# Side-chain mutations in a minibinder against a HipA N-terminal domain-containing protein

The target is a HipA N-terminal domain-containing protein from Bacteroidota.

Target sequence: MMFKNIFYRFLKNEEQEDLYIPESSDTFFALFYKDLIIGKLSVKNGVWEFRYSESFKNQDIVQKIIDFPDTEKIYISDKLWPFFAHRIPGLAQPSVKKIIEEENIDHDNEVDLLKRFGHKSIANPFELTPELG

Starting binder sequence: EPFYEKYKVNPEDLEPLTKKEFEIIRNNATRFALFLKDEFKGDDPSYYEDKDGNLWIQISPDFIVYISPELGIGPVKKQ

Modelled complex:
Amino acid sequence: MMFKNIFYRFLKNEEQEDLYIPESSDTFFALFYKDLIIGKLSVKNGVWEFRYSESFKNQDIVQKIIDFPDTEKIYISDKLWPFFAHRIPGLAQPSVKKIIEEENIDHDNEVDLLKRFGHKSIANPFELTPELG
Amino acid sequence: EPFYEKYKVNPEDLEPLTKKEFEIIRNNATRFALFLKDEFKGDDPSYYEDKDGNLWIQISPDFIVYISPELGIGPVKKQ
């Protein structure tokens, strides 16, 4: 009874959110170390998901990411984890502003910023590549 | 070993779901996990999909919700 009522409230909330938010597609990124896929990052309507790949789980050369200590879980957040978010440069930098303007990037759209700027990180060797869905 | 092996599913603790209700949850698992987290004031949700297609949604360190098309939805106990 308790969980069925929670589920029915969830259904009502989803219908309300659909009315306020235009239909959007999922966006996917693949995280790599060299040629090894580490995991996948995805986002739908502002909700982020990260999971390790099967290839990562079947090897012991590359260690797990500290922020994601359980390789069997699917991690969820309504905020982009710092591991990924720090890849987006300061938007006040003149060179970054120029790119945003010239390429008509929505500077308020974290997904679009991550697609353009998020490939490399100075803090780790992992490369993040957008996927065509 | 999968983390969910530490937990026992007791069918008497579960509420039945229709197949349609399960599919809605499965297709929206991330958003449902966030909704459960808010309902129970949890933190940092995550989930696991086991080999039989059942969902194990963790909404706090000691609070996991099991969701099965066959058995239904409900909390699980650590063994």

All structures and binding changes described here are predictions of a computational model, not experimental observations.

1. The first variant gives the binder methionine in place of Phe63 and isoleucine in place of Val65, both in its third strand. Val65 rests against the target's Phe3, which Phe63 only grazes. The pair is predicted to be neutral, so the starting design remains the parent. Ile65 keeps the contact while Met63 makes no lasting one, which suggests some latitude in the hydrophobic side chains here.

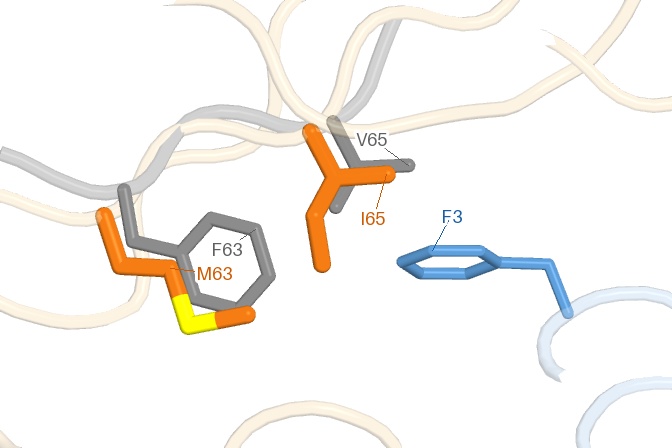
Methionine in place of Phe63 and isoleucine in place of Val65 near the target's Phe3, with old side chains gray, new ones orange and target residues blue. Throughout, dashed lines are the polar contacts of just the one model drawn; the text follows the consensus of the predictions, so the two can differ.

2. Valine in place of Pro45 is combined with serine in place of Gln58. The binder's loop proline lies against the target's Ile76 and shares a backbone hydrogen bond with it, while Gln58 hydrogen-bonds to the target's Lys73. Predicted affinity decreases, and the parent stays. The variant cannot be placed reliably on the target. Valine may loosen the loop, or serine may fall short of the lysine.

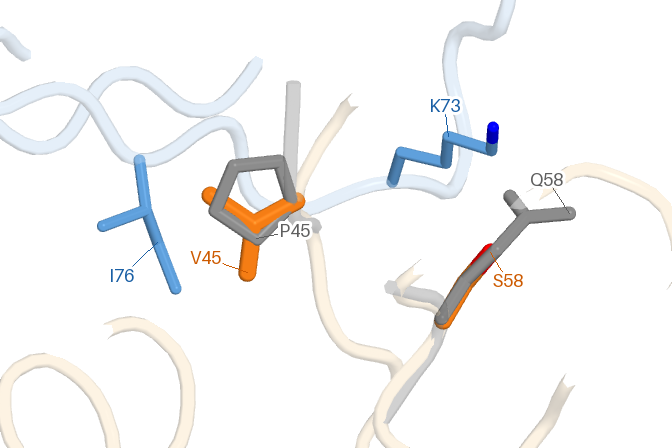
Valine in place of Pro45 and serine in place of Gln58, with the target's Lys73 and Ile76.

3. Here the binder has lysine in place of Glu21, leucine in place of Pro45 and aspartate in place of Tyr47. On the target, helical Glu21 forms a salt bridge with Lys4, hydrogen-bonds to Tyr8 and touches Phe7. Pro45 meets the target's Ile76, and Tyr47 covers its Ile74 and Ile76, pairing with the Ile74 backbone. The calculation disfavors this variant, which is dropped. Its binding mode is uncertain, but reversing a paired charge and putting an acid against isoleucines are both plausible costs.

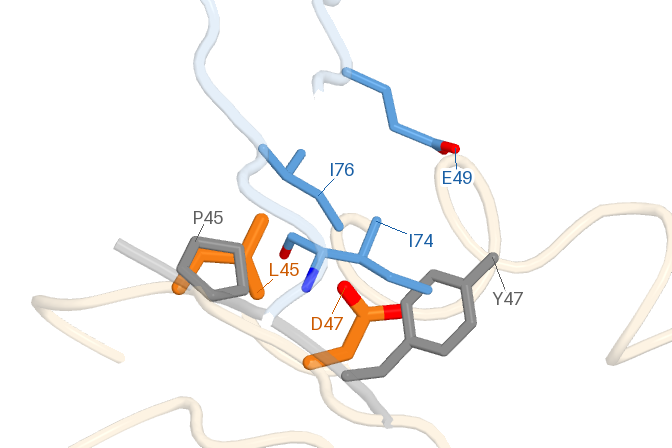
Aspartate in place of Tyr47 and leucine in place of Pro45, with the target's Glu49, Ile74 and Ile76.

4. The only mutation is tyrosine in place of Glu5, a binder loop residue with no persistent target contact. It is predicted to boost binding, and the variant becomes the parent. Tyr5 also stays clear of the target, so direct contacts do not explain the gain.

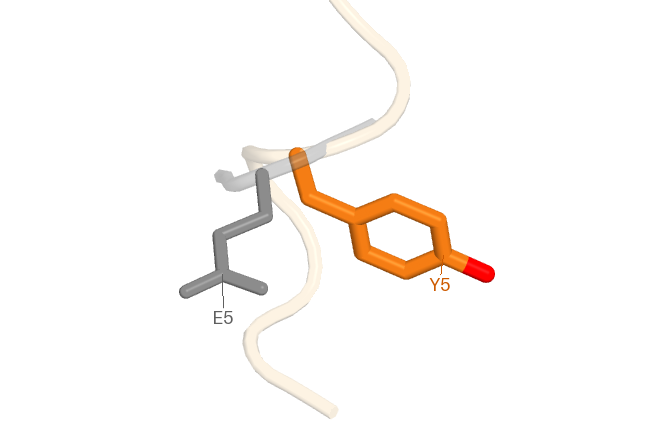
Tyrosine in place of Glu5, with no target residue near enough to be drawn.

5. Threonine in place of Leu36 alters the binder's helix at a position that just brushes the target's Ile6. Predicted affinity decreases sharply, and the leucine is retained. No reliable complex emerges. So marginal a contact hardly accounts for the loss. Leucine may instead support the binder's fold, which a smaller, polar, β-branched residue would do less well.

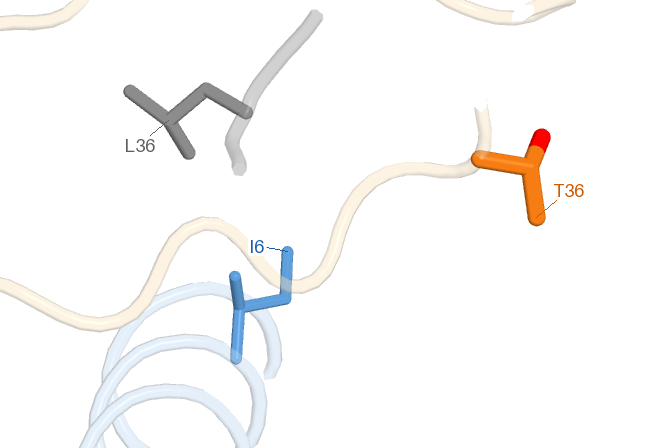
Threonine in place of Leu36 beside the target's Ile6, superimposed on the parent's pose.

6. The binder's first strand receives isoleucine in place of Tyr47 and histidine in place of Tyr48. In the current parent, Tyr47 adds a hydrogen bond with the target's Glu49 to its isoleucine contacts. Tyr48 hydrogen-bonds to the target's Asp70 and lies along its Glu72 and Lys73. The pair is predicted to be strongly deleterious and is discarded. With the placement unresolved, one can only infer that the combination of broad ring and distal hydroxyl matters at one or both positions.

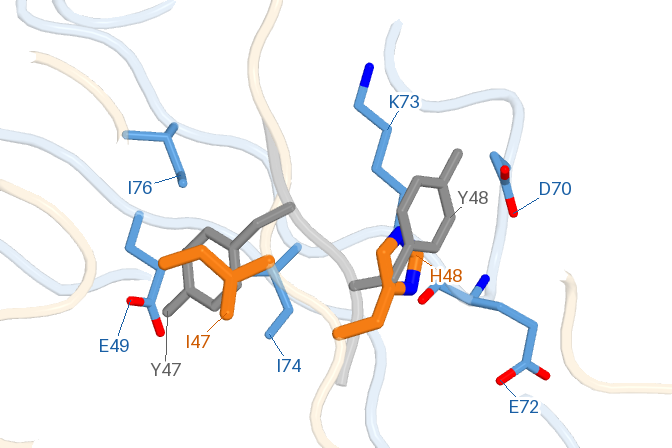
Isoleucine in place of Tyr47 and histidine in place of Tyr48, with the target's Glu49, Asp70, Glu72, Lys73, Ile74 and Ile76.

7. Lysine in place of Glu23 accompanies isoleucine in place of Val65. The binder's Glu23 is helical and makes no lasting target contact, whereas Val65 touches the target's Phe3. The calculation favors the variant, and both mutations pass into the parent. Ile65 still meets that ring, and Lys23 finds no partner on the target. A fuller hydrophobic fit or the altered charge could be responsible, although Ile65 brought no net gain alongside Met63 in variant 1.

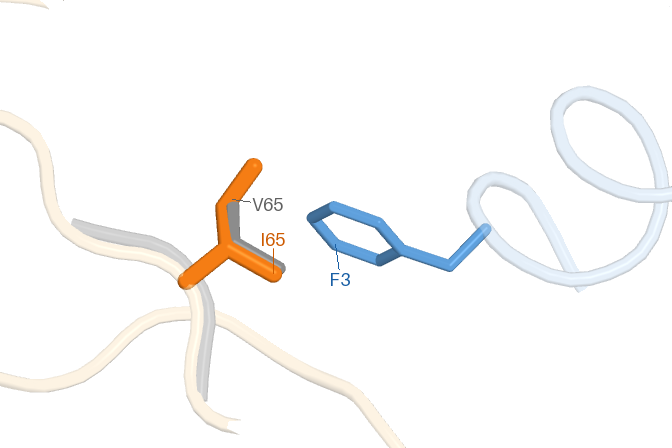
Isoleucine in place of Val65, with the target's Phe3.

8. This variant carries aspartate in place of Asn10, valine in place of Leu14 and serine in place of Thr30. The first two are binder loop positions without stable target contacts. Thr30, in the helix, hydrogen-bonds to the target's Glu49 and touches its Val47 and Ile76. Predicted affinity is essentially unchanged, and the parent stands. Ser30 keeps the hydrogen bond and the Ile76 contact but loses Val47, consistent with the hydroxyl mattering more than the methyl group.

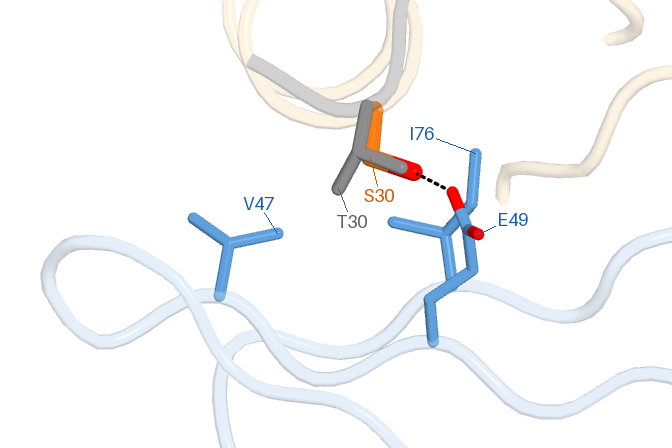
Serine in place of Thr30, with the target's Val47, Glu49 and Ile76.

9. Tyrosine in place of Glu39 is paired with aspartate in place of Ser46. The binder's Glu39 forms a salt bridge with the target's Arg9, and Ser46 sits against the target's Lys73. The mutations are predicted to diminish binding greatly and are not kept. The model gives no trustworthy arrangement. Tyrosine cannot reproduce the salt bridge, and aspartate, despite the nearby lysine, is generally a poor strand former, so either could contribute.

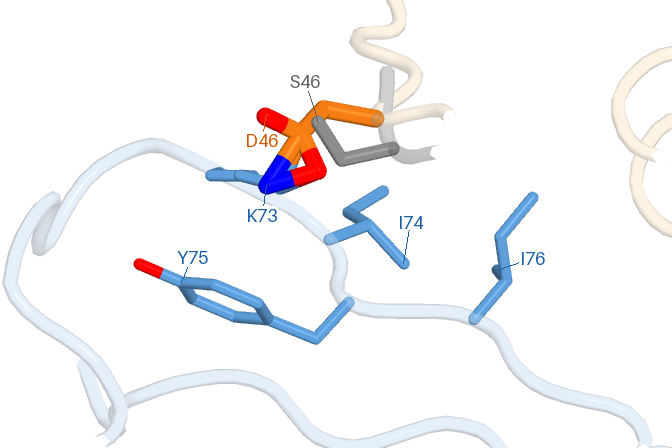
Aspartate in place of Ser46, with the target's Lys73, Ile74, Tyr75 and Ile76.

10. The binder takes lysine in place of each of Glu21, Thr30 and Tyr47. Glu21 pairs with the target's Lys4, while the other two hydrogen-bond to its Glu49 and touch its Ile76. The calculation strongly disfavors the set, leaving the parent as it is. No dependable pose is found. Lys21 would face a like charge, and any attraction of the other lysines to the target's Glu49 may be outweighed by their poor fit among its hydrophobic strand residues.

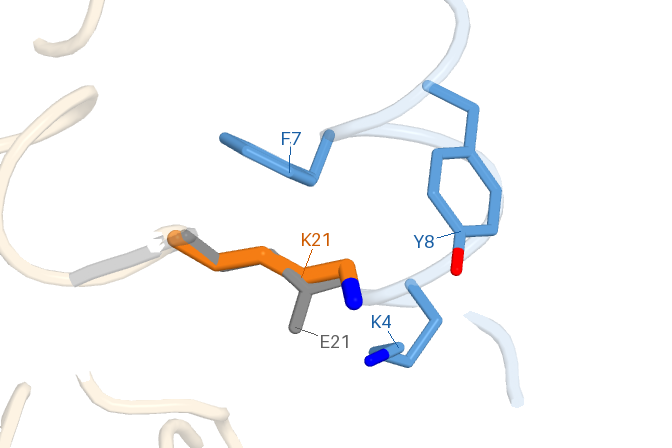
Lysine in place of Glu21, superimposed on the parent's pose, with the target's Lys4, Phe7 and Tyr8.

11. The binder mutations are valine in place of Phe3, lysine in place of Pro45 and threonine in place of Ser46. In this parent the first two only skim the target, at Asp70 and Ile76 respectively, while Ser46 contacts the target's Lys73. A large decrease in predicted affinity follows, and the variant is set aside. Its position on the target is uncertain, and the modest contacts at stake explain little. Every replacement of Pro45 so far accompanies a loss, hinting at a role in loop shape, though none is made alone.

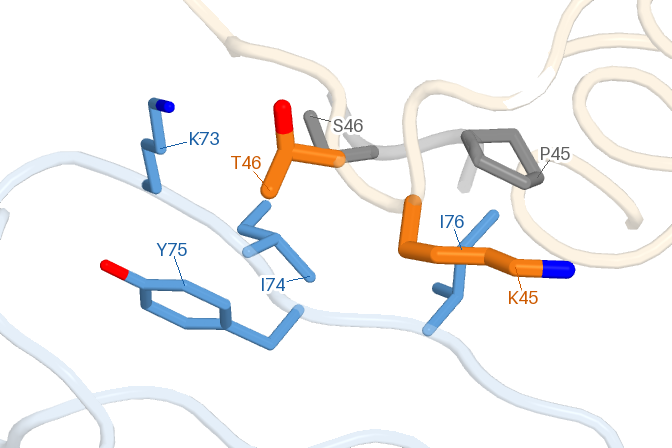
Threonine in place of Ser46 and lysine in place of Pro45, with the target's Lys73, Ile74, Tyr75 and Ile76.

12. Glutamate in place of Tyr7 joins lysine in place of both Thr30 and Arg31. The binder's Tyr7 has no regular target contact, and Thr30 bonds to the target's Glu49. Arg31 lies on the target's Phe10 and forms salt bridges with its Glu14 and Glu17, close to the like charge of its Lys44. The combination is predicted to be highly deleterious and is abandoned. The complex is poorly defined. Lys31 preserves the charge but lacks the flat guanidinium group suited to spanning carboxylates, although the other mutations may matter as much.

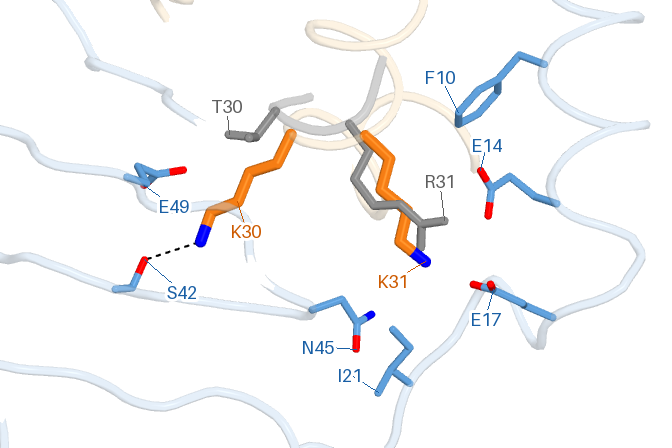
Lysine in place of Thr30 and of Arg31, with target residues including Phe10, Glu14, Glu17 and Glu49.

13. The binder's helix has glycine in place of Phe32 and tyrosine in place of Phe35. Phe32 contacts the target's Phe7 and Phe10, and Phe35 nestles among its Ile6, Arg9, Phe10 and Asn13. Predicted affinity decreases steeply, so both phenylalanines stay. The variant has no well-supported pose. Glycine removes an aromatic surface and tends to destabilize helices, which makes it the likelier cause, but the added hydroxyl of Tyr35 may also fit badly.

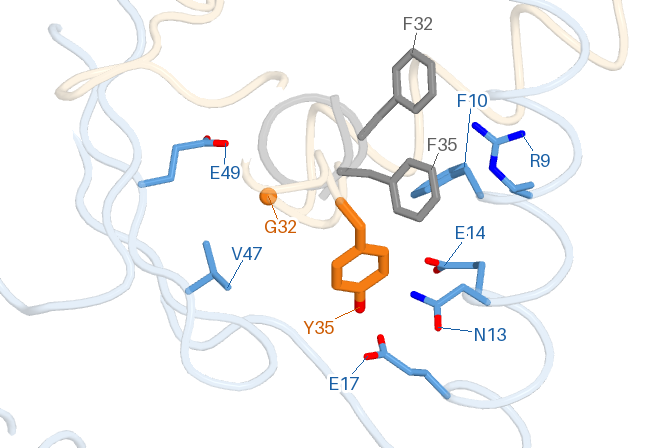
Glycine in place of Phe32 and tyrosine in place of Phe35, superimposed on the parent's pose, with target residues including Arg9, Phe10 and Asn13.

14. Valine in place of Leu14 and serine in place of Thr30 return, with the binder's Asn10 left intact. Leu14 has no sustained target contact, while Thr30 meets the target's Val47, Glu49 and Ile76. The pair is predicted to be beneficial and defines the new parent. Ser30 holds the hydrogen bond to Glu49, and Val14 remains off the interface. The binder's Leu17, Ile24 and Asn28 gain contacts with the target's Lys4, Tyr20 and Leu19 backbone, respectively, perhaps through a small shift in fit. Variant 8 differs only by Asp10, which therefore appears to offset the benefit.

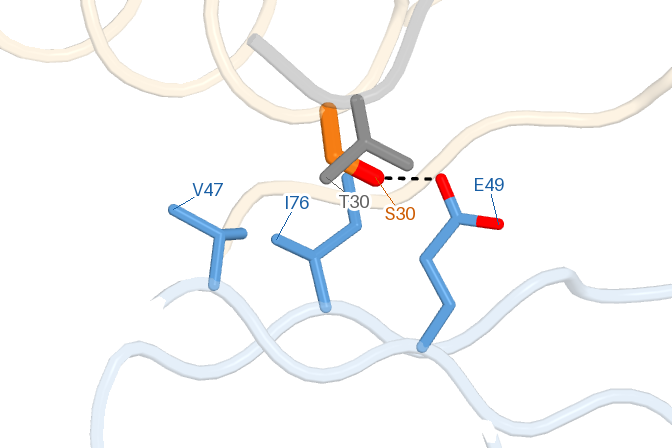
Serine in place of Thr30 beside the target's Val47, Glu49 and Ile76.

15. This variant has lysine in place of both Ser30 and Arg31, and valine in place of Ile65. On the target, Ser30 engages Glu49 and Ile76, Arg31 engages Phe10 and Glu14, and Ile65 touches Phe3. The mutations are predicted to diminish binding severely and go no further. No convincing complex results. Since earlier parents accommodate Val65, suspicion falls on the lysines, which also occur together in variant 12.

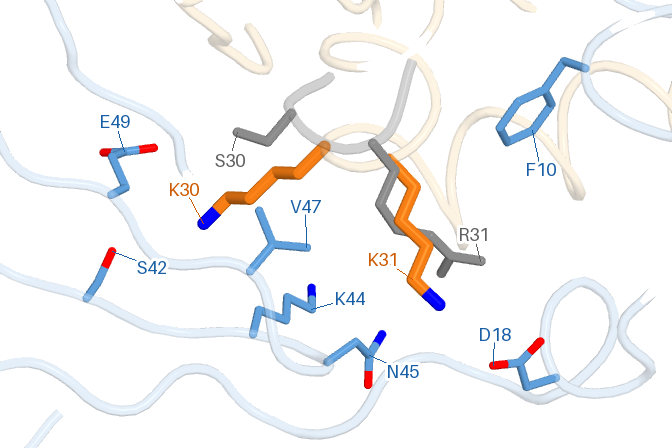
Lysine in place of Ser30 and of Arg31, with target residues including Phe10, Lys44, Val47 and Glu49.

16. The binder receives leucine in place of Glu15, phenylalanine in place of Asn28 and arginine in place of Phe35. Glu15, in a loop, hydrogen-bonds to the target backbone from Met1 to Lys4. Asn28 bonds to the target's Leu19 backbone, and Phe35 lies against the target helix. The variant is heavily disfavored by the calculation, and the parent is kept. Leu15 now touches the target's Lys4 and Phe7, Phe28 its Phe10, Glu14 and Asp18, and Arg35 its Phe10 and, through a salt bridge, Glu14. These contacts apparently cannot replace the lost backbone bonds and aromatic packing. The binder's Pro16 and Glu21 also lose their bonds to the target's Lys4.

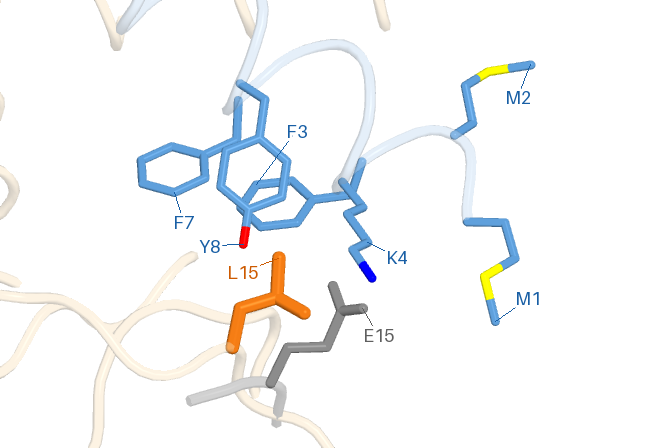
Leucine in place of Glu15, with the target's Met1, Met2, Phe3, Lys4, Phe7 and Tyr8.

17. The binder's first strand has leucine in place of both Ser46 and Tyr47. Ser46 touches the target's Lys73, while Tyr47 hydrogen-bonds to its Glu49 and covers its Ile74 and Ile76. Predicted affinity decreases substantially, and neither mutation is adopted. Leu46 additionally reaches the target's Tyr75, and Leu47 preserves the backbone pairing and isoleucine contacts. However, the bond to Glu49 disappears, as does that between the binder's Tyr48 and the target's Asp70. Hydrophobic contact alone seems insufficient along this strand.

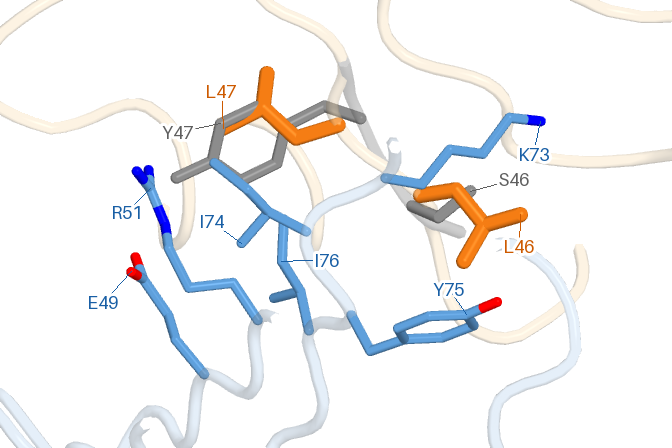
Leucine in place of Ser46 and of Tyr47, with the target's Glu49, Arg51, Lys73, Ile74, Tyr75 and Ile76.

18. Glutamate in place of Pro11 comes with lysine in place of Gln58 and methionine in place of Phe63. The binder's Pro11 makes no lasting target contact, Gln58 only just reaches the target's Lys73, and Phe63 leans on the target's Phe3. Predicted affinity increases, and all three are carried forward. None of the new side chains contacts the target consistently. Elsewhere, the binder's Glu15 and Ile24 gain contacts with the target's Phe3 and Leu11, and Arg31 regains its salt bridge to the target's Glu17. The benefit may be indirect and cannot be assigned to one mutation.

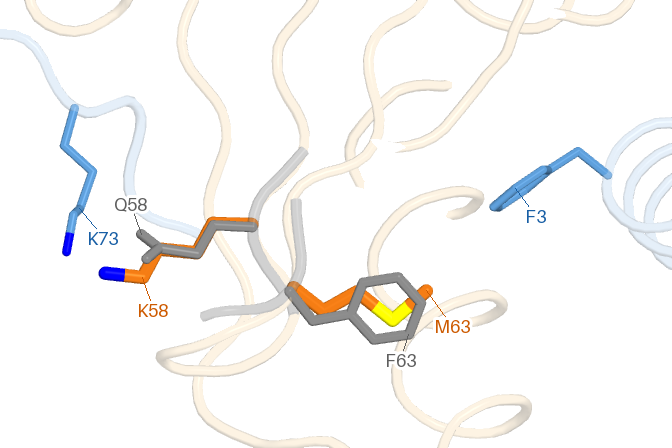
Methionine in place of Phe63 and lysine in place of Gln58, with the target's Phe3 and Lys73.

Variant 18 is the best design overall, with a confidently modelled interface and much better predicted binding than the starting design. It retains Tyr5, Glu11, Val14, Lys23, Ser30, Lys58, Met63 and Ile65.

Final binder sequence: EPFYYKYKVNEEDVEPLTKKEFKIIRNNASRFALFLKDEFKGDDPSYYEDKDGNLWIKISPDMIIYISPELGIGPVKKQ

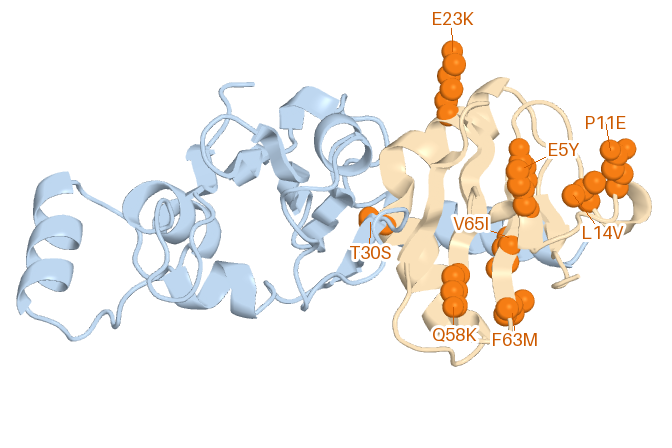
The whole final complex, with the target pale blue, the binder pale orange and side chains that differ from the start shown as orange spheres.

The predictions favor a binder that covers the target's helical face at Phe3, Ile6, Phe7, Phe10 and Leu11 with hydrophobic side chains. The binder's Phe32, Phe35 and Phe40 supply aromatic rings, supported by Ile24 and Ile25, while Ile65, Ile73 and Pro75 surround the target's Phe3. Complementary charges border this patch: the binder's Glu15 bonds to the backbone at the start of the target helix, Glu21 and Glu39 pair with the target's Lys4 and Arg9, and Arg31 spans its Glu14 and Glu17.

On the target's strands, the predictions favor mixed chemistry. The binder's Leu34 covers the target's Val47 and Ile76, and a small hydroxyl-bearing residue at position 30 bonds to its Glu49. Tyr47 combines backbone pairing, packing and another bond to that glutamate, while Tyr48 reaches the target's Asp70.

The calculation disfavors threonine at binder position 36, as well as variants that put lysine at 21, 30 or 31, replace Pro45 or Ser46, or give up the interface aromatics, Glu15 or Glu39. Most of these warnings rest on combined mutations, so individual blame is uncertain. The predicted gains come from preserving the main contacts while making conservative changes beside them or altering positions with little direct contact.